User: How can a small helical binder grip a surface that mixes greasy side chains with charged ones, when burying a polar group costs it its water? The target is a cyclic nucleotide-binding domain-containing protein from Gammaproteobacteria.

Target: MTDTANLLLLSSLGGELTEEEAAVLGNIMTPRELADGDYLIVQGTSDDSLHVLLEGKLEVVKSTGGGDVAGLAVLREGDLAGELSFIDSHEHTVGLRALCRCRILSLKREDFENVIDEHPQIVYKVMRAIARSTHRIVHRMNSEFIELNNYIFKQHGRY

Starting 64-residue binder: RLSRKIFRMFFLPVLQILVRKFRDLIDKYESSGDDDFENSPDVQYAKILASDYEEAIEKLEALQ

This is the structural model for those sequences.
């Protein structure tokens, strides 16, 4: 089993994959390394690819005009990105910029389409991984809101 | 094969559920009455995600 397949099995994308399925996907995924400040995803482009953050942190950024960018969120190890471009060639409306050295696995839709006839069950597993990653991101935002709101309520509103 | 029809069958309901979660989060932040919550990066990102997912839903629904 390749190093990529082993990395995939340990990743959030691989939680439901068999070793055989991980070998199939690992053969068509591309490992990447990013240095601090490198862009994985450039706003306004489409790469038809799904990305798994194996190590490091990525900042979600959006251009505000005039050359400035606004940081909106931080993606963490295990988060997926690019799912709408992977699914339907959707143009990226945000950029992803490395905040440190990052390790990434990338999967192109075209390459995925070439293996699904023999392994159709992988489609369900990848789609479920995307849903779980997105839900985890929303859950983190909601938990941060709840904790901040509870802090404010305890300071001001008990009585 | 991995056509829009396959993605429609499996992803459309998931996208719809996630959009609702984004919208609920936005409502929580905006209903706080605090500018720091309403203008926070989390709200900005949630709005972008909701809009992107809604656009994707519209494209997938058009494939009937």
């Amino acid at each position: 089993m390749t190093d990529t397949a082993n990395l995939l099995l340990l990743s959030s994308l691989g939680g439901e994959l068999t070793e055989e399925e991980a070998a199939v996907l690992g053969n068509i995924m591309t490992p990447r390394e990013l240095a601090d400040g490198d862009y994985l995803i450039v706003q306004g482009t489409s790469d038809d690819s799904l990305h798994v953050l194996l190590e490091g942190k990525l900042e979600v950024v959006k251009s505000t005009g005039g050359g400035d960018v606004a940081g909106l969120a931080v993606l963490r190890e295990g988060d997926l990105a690019g799912e709408l471009s992977f699914i339907d060639s959707h143009e990226h409306t945000v950029g992803l910029r490395a905040l440190c050295r990052c390790r990434i696995l990338s999967l192109k839709r075209e390459d995925f389409e070439n293996v699904i006839d023999e392994h159709p069950q992988i489609v369900y597993k990848v789609m479920r991984a995307i849903a779980r990653s997105t839900h985890r991101i929303v859950h983190r935002m909601n938990s941060e809101f709840i904790e901040l709101n509870n802090y404010i309520f305890k300071q001001h509103g008990r009585y | 094969r991995l056509s829009r029809k396959i993605f429609r069958m499996f992803f459309l309901p998931v996208l719809q559920i996630l959009v609702r979660k984004f919208r609920d989060l936005i409502d929580k932040y905006e209903s706080s009455g605090d500018d720091d919550f309403e203008n926070s990066p989390d709200v900005q990102y949630a709005k972008i995600l909701a809009s992107d997912y809604e656009e994707a839903i519209e494209k997938l629904e058009a494939l009937q």

Model: It has to match both shape and polarity, here using two helices and a connecting loop. All structures and outcomes that follow are computed predictions, untested by experiment. Residues mentioned with numbers below 60 are the binder's, and the rest are the target's. Each candidate is compared with the parent, the best design so far.

User: What happens with Arg4 to Tyr, Phe22 to Met and Asp42 to Glu?

Model: The candidate is level with the parent by the score. Tyr4 gives up a salt bridge to target Asp88, Met22 keeps Val138 but loses Thr134, and Glu42 no longer sits near acidic Glu144. Small losses and gains may cancel.

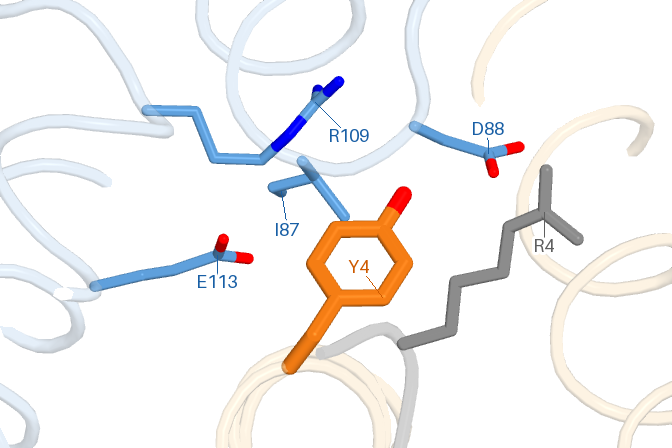
Arg4 to Tyr near Asp88 and Glu113, with the old side chain gray, the new orange and target residues blue. Throughout, dashed lines are the polar contacts of just the one model drawn; the text counts only contacts that most of the models share.

User: And Phe7 to Leu, Phe11 to Asp and Asp42 to Glu?

Model: By the score, this is far inferior, with no reliable placement. Phe7 and Phe11 both cover target Ile87 in the parent, and Phe11 also meets Met127 and Ile130. A carboxylate in that greasy patch is the likeliest problem.

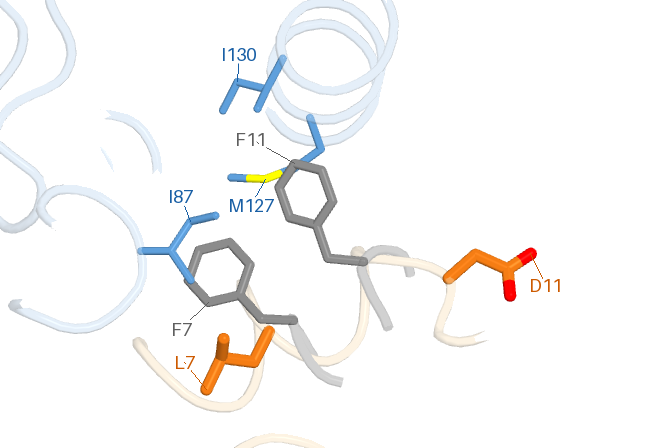
Phe7 to Leu and Phe11 to Asp, with Ile87, Met127 and Ile130.

User: What about Leu2 to Asp, Phe7 to Leu and Asp52 to Glu?

Model: That is inferior by the score. Leu7 shifts from Ile87 to Phe112 and Ile116, while Glu52 still hydrogen-bonds to Thr93 but leaves His90. Position 2 makes no lasting contact either way, and no single cause stands out.

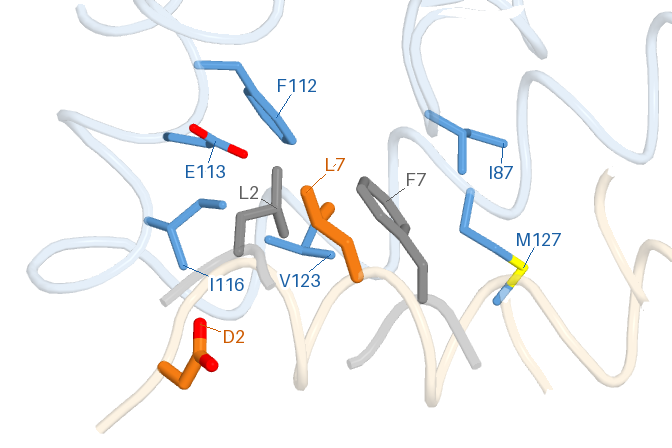
Phe7 to Leu and Leu2 to Asp, with Ile87, Phe112 and Ile116.

User: Arg1 to Ser with Arg4 to Val?

Model: The score is essentially unchanged. Position 1 stays off the target, and Val4 trades the Asp88 salt bridge for contact with Glu113, so that bridge looks dispensable.

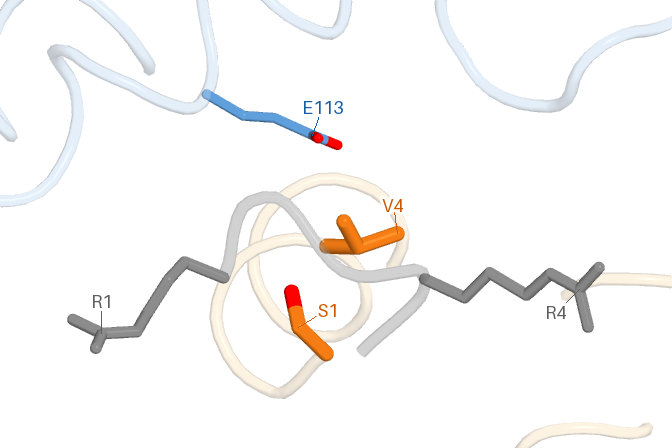
Arg4 to Val and Arg1 to Ser, with Glu113.

User: How do Lys21 to Phe and Leu25 to Gly fare?

Model: They are far inferior by the score, and the pose is uncertain. In the parent, Lys21 rests on target His135, and Leu25 on Met141 and Asn142. Glycine removes that packing side chain and may also loosen the first helix.

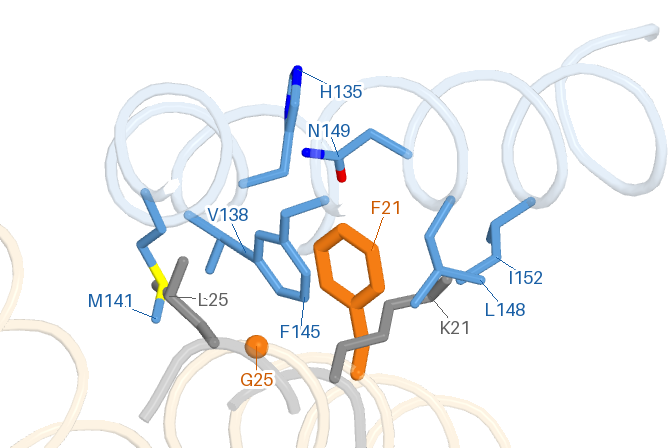
Lys21 to Phe and Leu25 to Gly, with His135, Val138 and Met141.

User: Phe10 to Glu, Phe11 to Met and Tyr53 to Trp?

Model: No dependable pose emerges for this candidate, which is far inferior by the score. Glu10 puts charge where a ring covers Tyr124 and Met127, and Met11 removes another ring. Trp53 lacks the hydroxyl that bonds to Glu83 and Thr134. Any could contribute.

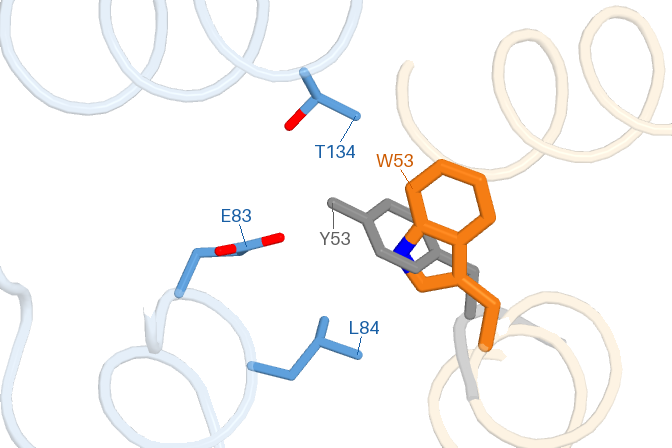
Tyr53 to Trp laid onto the parent's pose, with Glu83, Leu84 and Thr134.

User: Suppose Arg1 and Arg4 both go to Tyr, and Lys28 to Gln.

Model: The result is inferior by the score, and its placement is doubtful. Tyr4 is tolerated in an earlier candidate, so suspicion falls on Tyr1 or on losing Lys28, which hydrogen-bonds to target Asn142 and lies against Phe145.

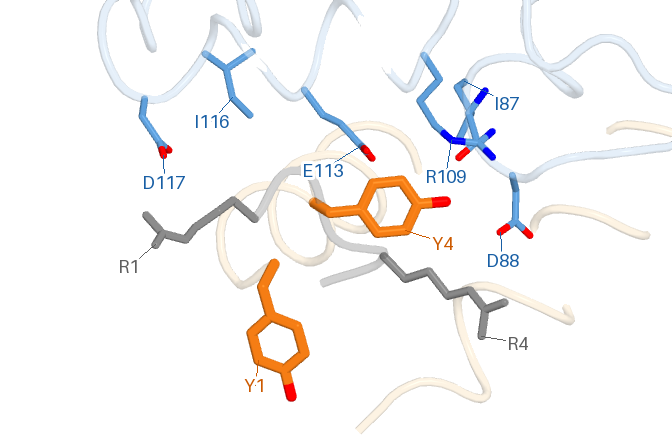
Arg4 to Tyr and Arg1 to Tyr laid onto the parent's pose, with Asp88 and Glu113.

User: What of Leu2 to Lys, Phe10 to Leu and Leu18 to Phe?

Model: Far superior by the score, this becomes the parent. Leu18 touches Thr134 and His135, whereas Phe18 also reaches Ala131 and Val138, plausibly covering that target helix better. Leu10 keeps Tyr124 but drops Met127, which Val14 picks up, and Lys2 stays clear. The three mutations share the credit.

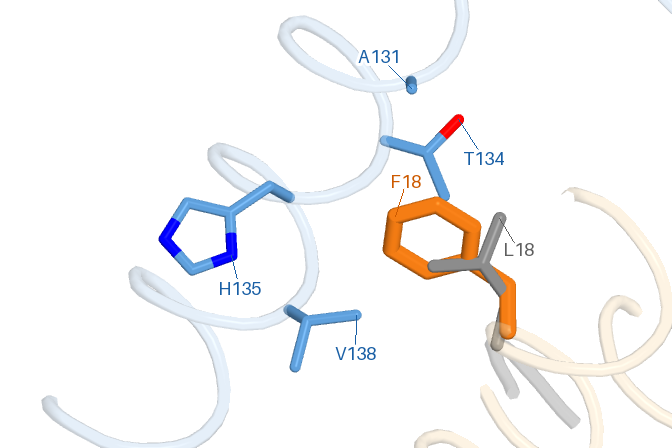
Leu18 to Phe, with Ala131, Thr134, His135 and Val138.

User: From there, Phe18 to Val and Leu25 to Arg?

Model: The pair is far inferior by the score. Short Val18 retains only Thr134, while Arg25 loses Asn142 and brings charge beside Met141. Both probably weaken the nonpolar seam.

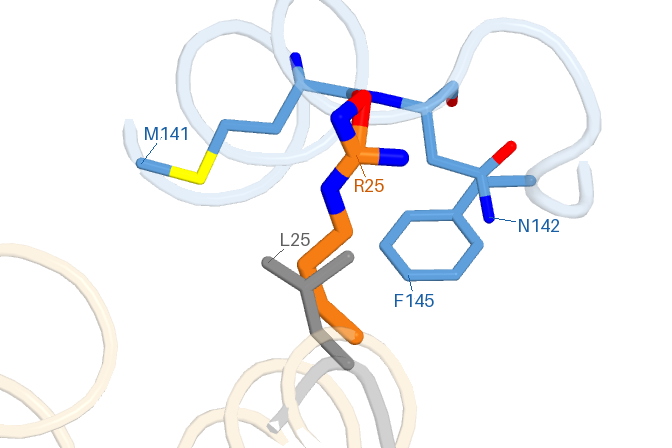
Leu25 to Arg, with Met141, Asn142 and Phe145.

User: Leu10 to Tyr, Phe18 to Tyr and Ala56 to Glu?

Model: By the score they are far inferior. Tyr10 moves from Tyr124 to Val123 and Met127. Tyr18 hydrogen-bonds to the Ala131 backbone but loses Val138, and Glu56 bonds to His90 but approaches acidic Asp88. The new bonds apparently fail to repay the costs.

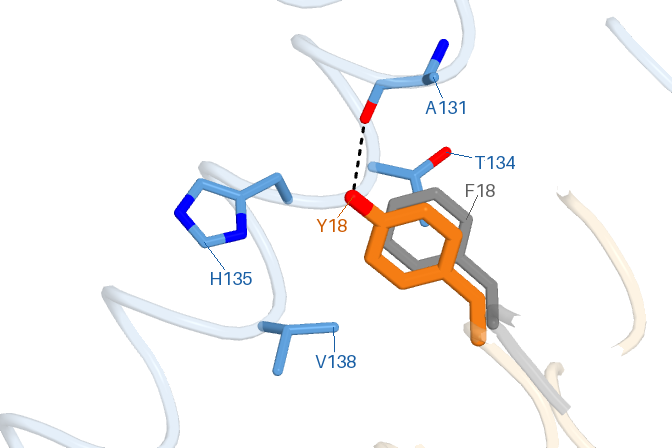
Phe18 to Tyr, with Ala131, Thr134, His135 and Val138.

User: And Ser3 to Ala, Phe7 to Tyr and Gln44 to Ala?

Model: This candidate is inferior by the score. Phe7 now sits in a patch around target Phe112, and Tyr7 gains a hydrogen bond to Glu113 there but loses Phe86 and Arg109. Ala3 cannot keep serine's bond to Asp117, and Ala44 only grazes Leu72. Thinner packing may be responsible.

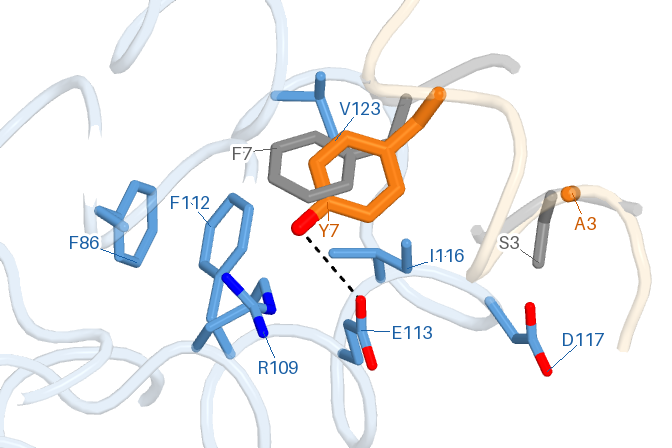
Phe7 to Tyr and Ser3 to Ala, with Phe86, Phe112, Glu113 and Asp117.

User: Ser3 to Gly with Leu25 to Ile?

Model: The combination is superior by the score and is carried forward. Ile25 keeps Met141 and exchanges polar Asn142 for Val138, perhaps a better partner for a hydrocarbon. Gly3 gives up the Asp117 bond, which therefore seems inessential.

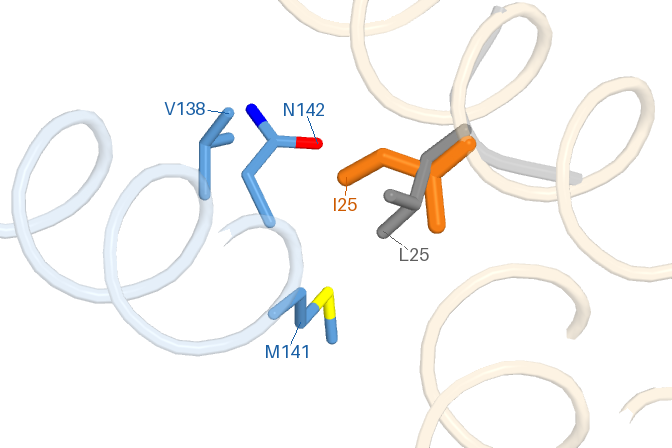
Leu25 to Ile, with Val138, Met141 and Asn142.

User: What about Arg8 to Tyr, Lys28 to Val and Ala46 to Ile?

Model: That is far inferior by the score. Tyr8 touches Ile87 but reduces a salt bridge with Asp88 to a hydrogen bond. Val28 keeps Phe145 without bonding to Asn142, and Ile46 meets Met141 just as alanine does. The lost polar pairings may matter.

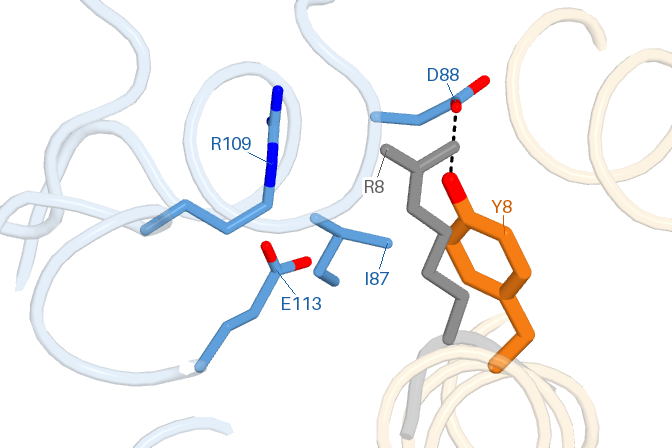
Arg8 to Tyr, with Ile87, Asp88 and Arg109.

User: Arg8 to Gln and Phe11 to His?

Model: By the score, these are far inferior to the parent. Gln8 lets go of Asp88, and the smaller, more polar His11 keeps Ile87 and Met127 but misses Ile130. Either could account for it.

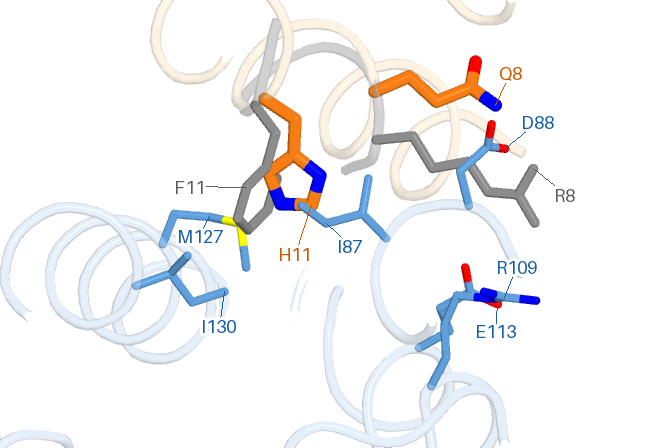
Phe11 to His and Arg8 to Gln, with Ile87, Asp88, Met127 and Ile130.

User: How about Arg4 to Gln, Leu15 to Lys and Leu49 to Met?

Model: The candidate comes out far inferior by the score. Gln4 loses arginine's current salt bridge to Glu113, and Met49 remains marginal. Lys15 pairs with Asp88 but abandons Leu84. Since position 4 tolerates other changes, position 15 is the stronger suspect.

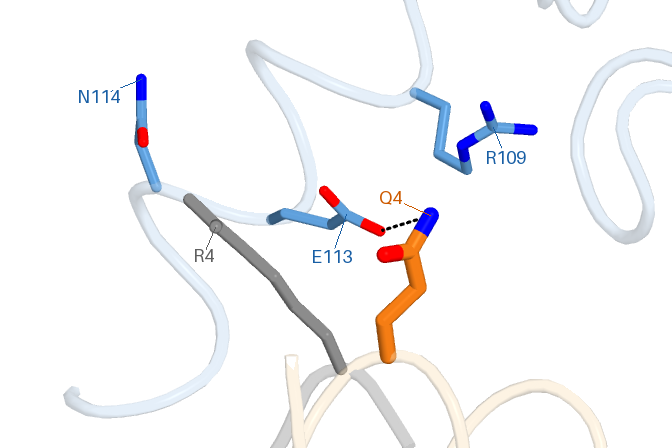
Arg4 to Gln, with Arg109, Glu113 and Asn114.

User: Ile6 to Met, Asp34 to Ile and Gln44 to Val?

Model: This is superior by the score and replaces the parent. In the binder's loop, Asp34 hardly reaches the target, whereas Ile34 nestles against Phe145, Leu148, Ile152 and Phe153. That greasy fit is the likeliest gain, though it is not isolated. Val44 keeps Leu72, and Met6 makes no stable contact.

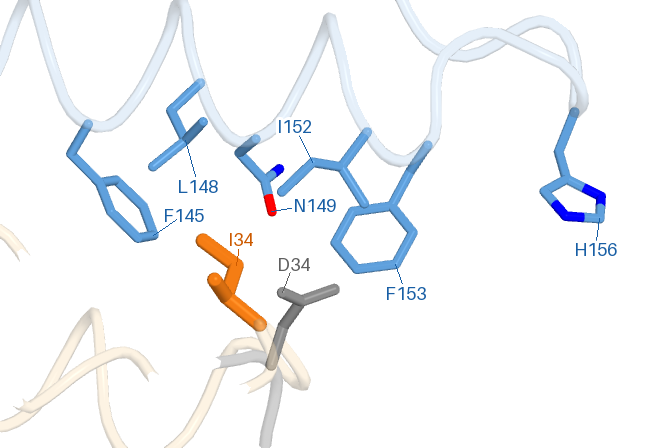
Asp34 to Ile, with Phe145, Leu148, Ile152 and Phe153.

User: Val14 to Leu with Ala56 to Met?

Model: They tie with the parent by the score. Met56 reaches Leu84, Ile87, Asp88 and His90, far more than alanine does, but Leu14 keeps Ala131 and loses Met127. The effects may offset each other.

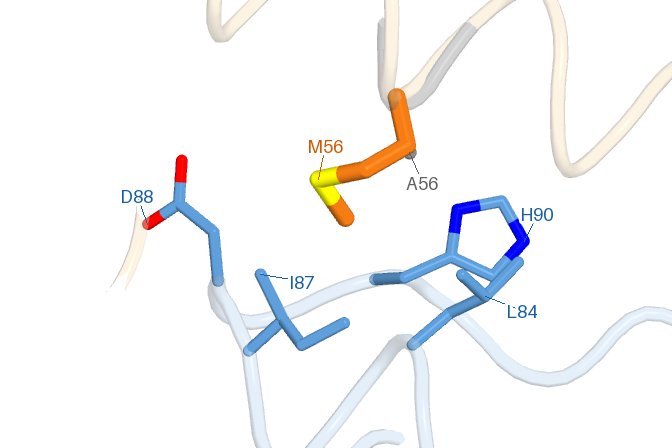
Ala56 to Met, with Leu84, Ile87, Asp88 and His90.

User: Arg20 to Lys, Ser40 to Gln and Leu49 to Lys?

Model: The score shows no real change, so the parent stays. Lys49 replaces a glancing contact at Met141 with a salt bridge to Glu83, perhaps offset by the cost of shedding water. Lys20 stays off the target, and Gln40 merely brushes Leu148.

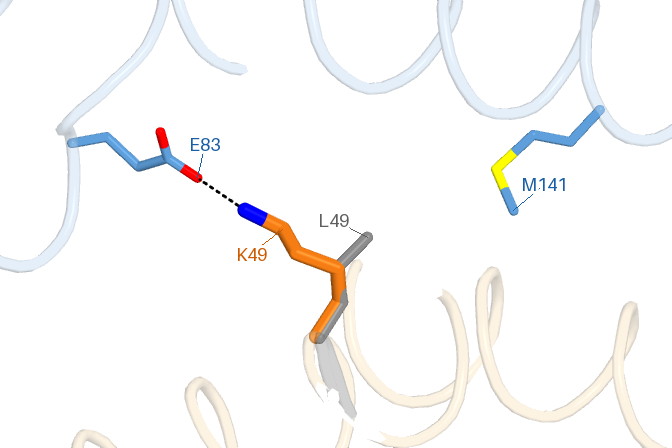
Leu49 to Lys, with Glu83 and Met141.

User: And Phe11 to His with Val44 to Thr?

Model: The outcome is far inferior by the score. Thr44 still meets Leu72, but His11 again misses Ile130, and Phe7 slips off Arg109, Glu113 and Ile116. With Arg8 intact here, the case against His11 grows.

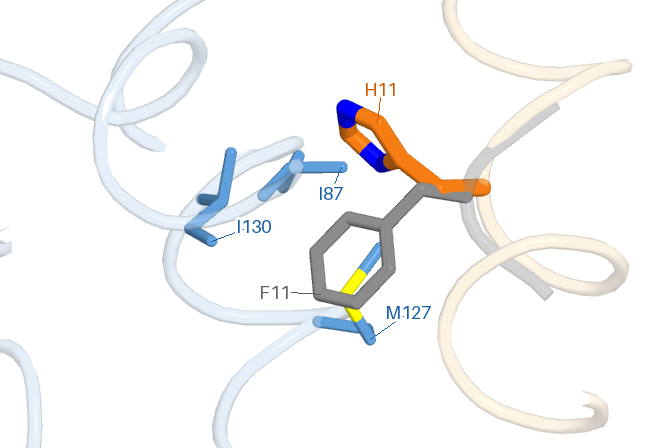
Phe11 to His, with Ile87, Met127 and Ile130.

User: Which design is best overall?

Model: The one carrying Leu2 to Lys, Ser3 to Gly, Ile6 to Met, Phe10 to Leu, Leu18 to Phe, Leu25 to Ile, Asp34 to Ile and Gln44 to Val. It is far superior to the start by the score, with a confidently predicted interface.

Its sequence: RKGRKMFRMLFLPVLQIFVRKFRDIIDKYESSGIDDFENSPDVVYAKILASDYEEAIEKLEALQ

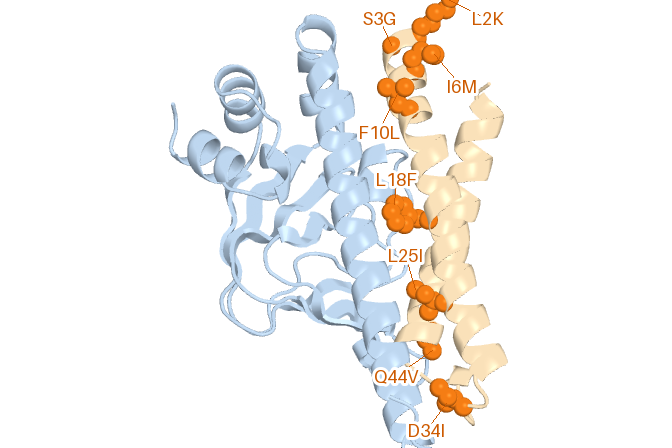
The final complex, with the target pale blue, the binder pale orange and changed side chains as orange spheres.

User: So what does this target want from a binder?

Model: The predictions favor a long nonpolar seam: Phe7 against target Phe112 and Ile116, Phe11 on Ile87, Met127 and Ile130, and Phe18 spanning Ala131 to Val138. Aliphatic side chains complete it, with Leu15 on Leu84, Ile25 on Val138 and Met141, and Ile34 among Phe145, Leu148, Ile152 and Phe153.

They also favor keeping Arg8 paired with Asp88 and Lys28 with Asn142. On the second helix, Tyr45 covers Leu72 and Met141, while Asp52 and Tyr53 hydrogen-bond to Thr93 and Glu83, though their importance is less well tested.

Because mutations come in groups, individual roles remain inferences. The predictions disfavor charged or polar groups at binder positions 10, 11, 15, 18 and 25, smaller side chains at 7, 11, 18 and 25, and trading nonpolar packing for an extra hydrogen bond or salt bridge.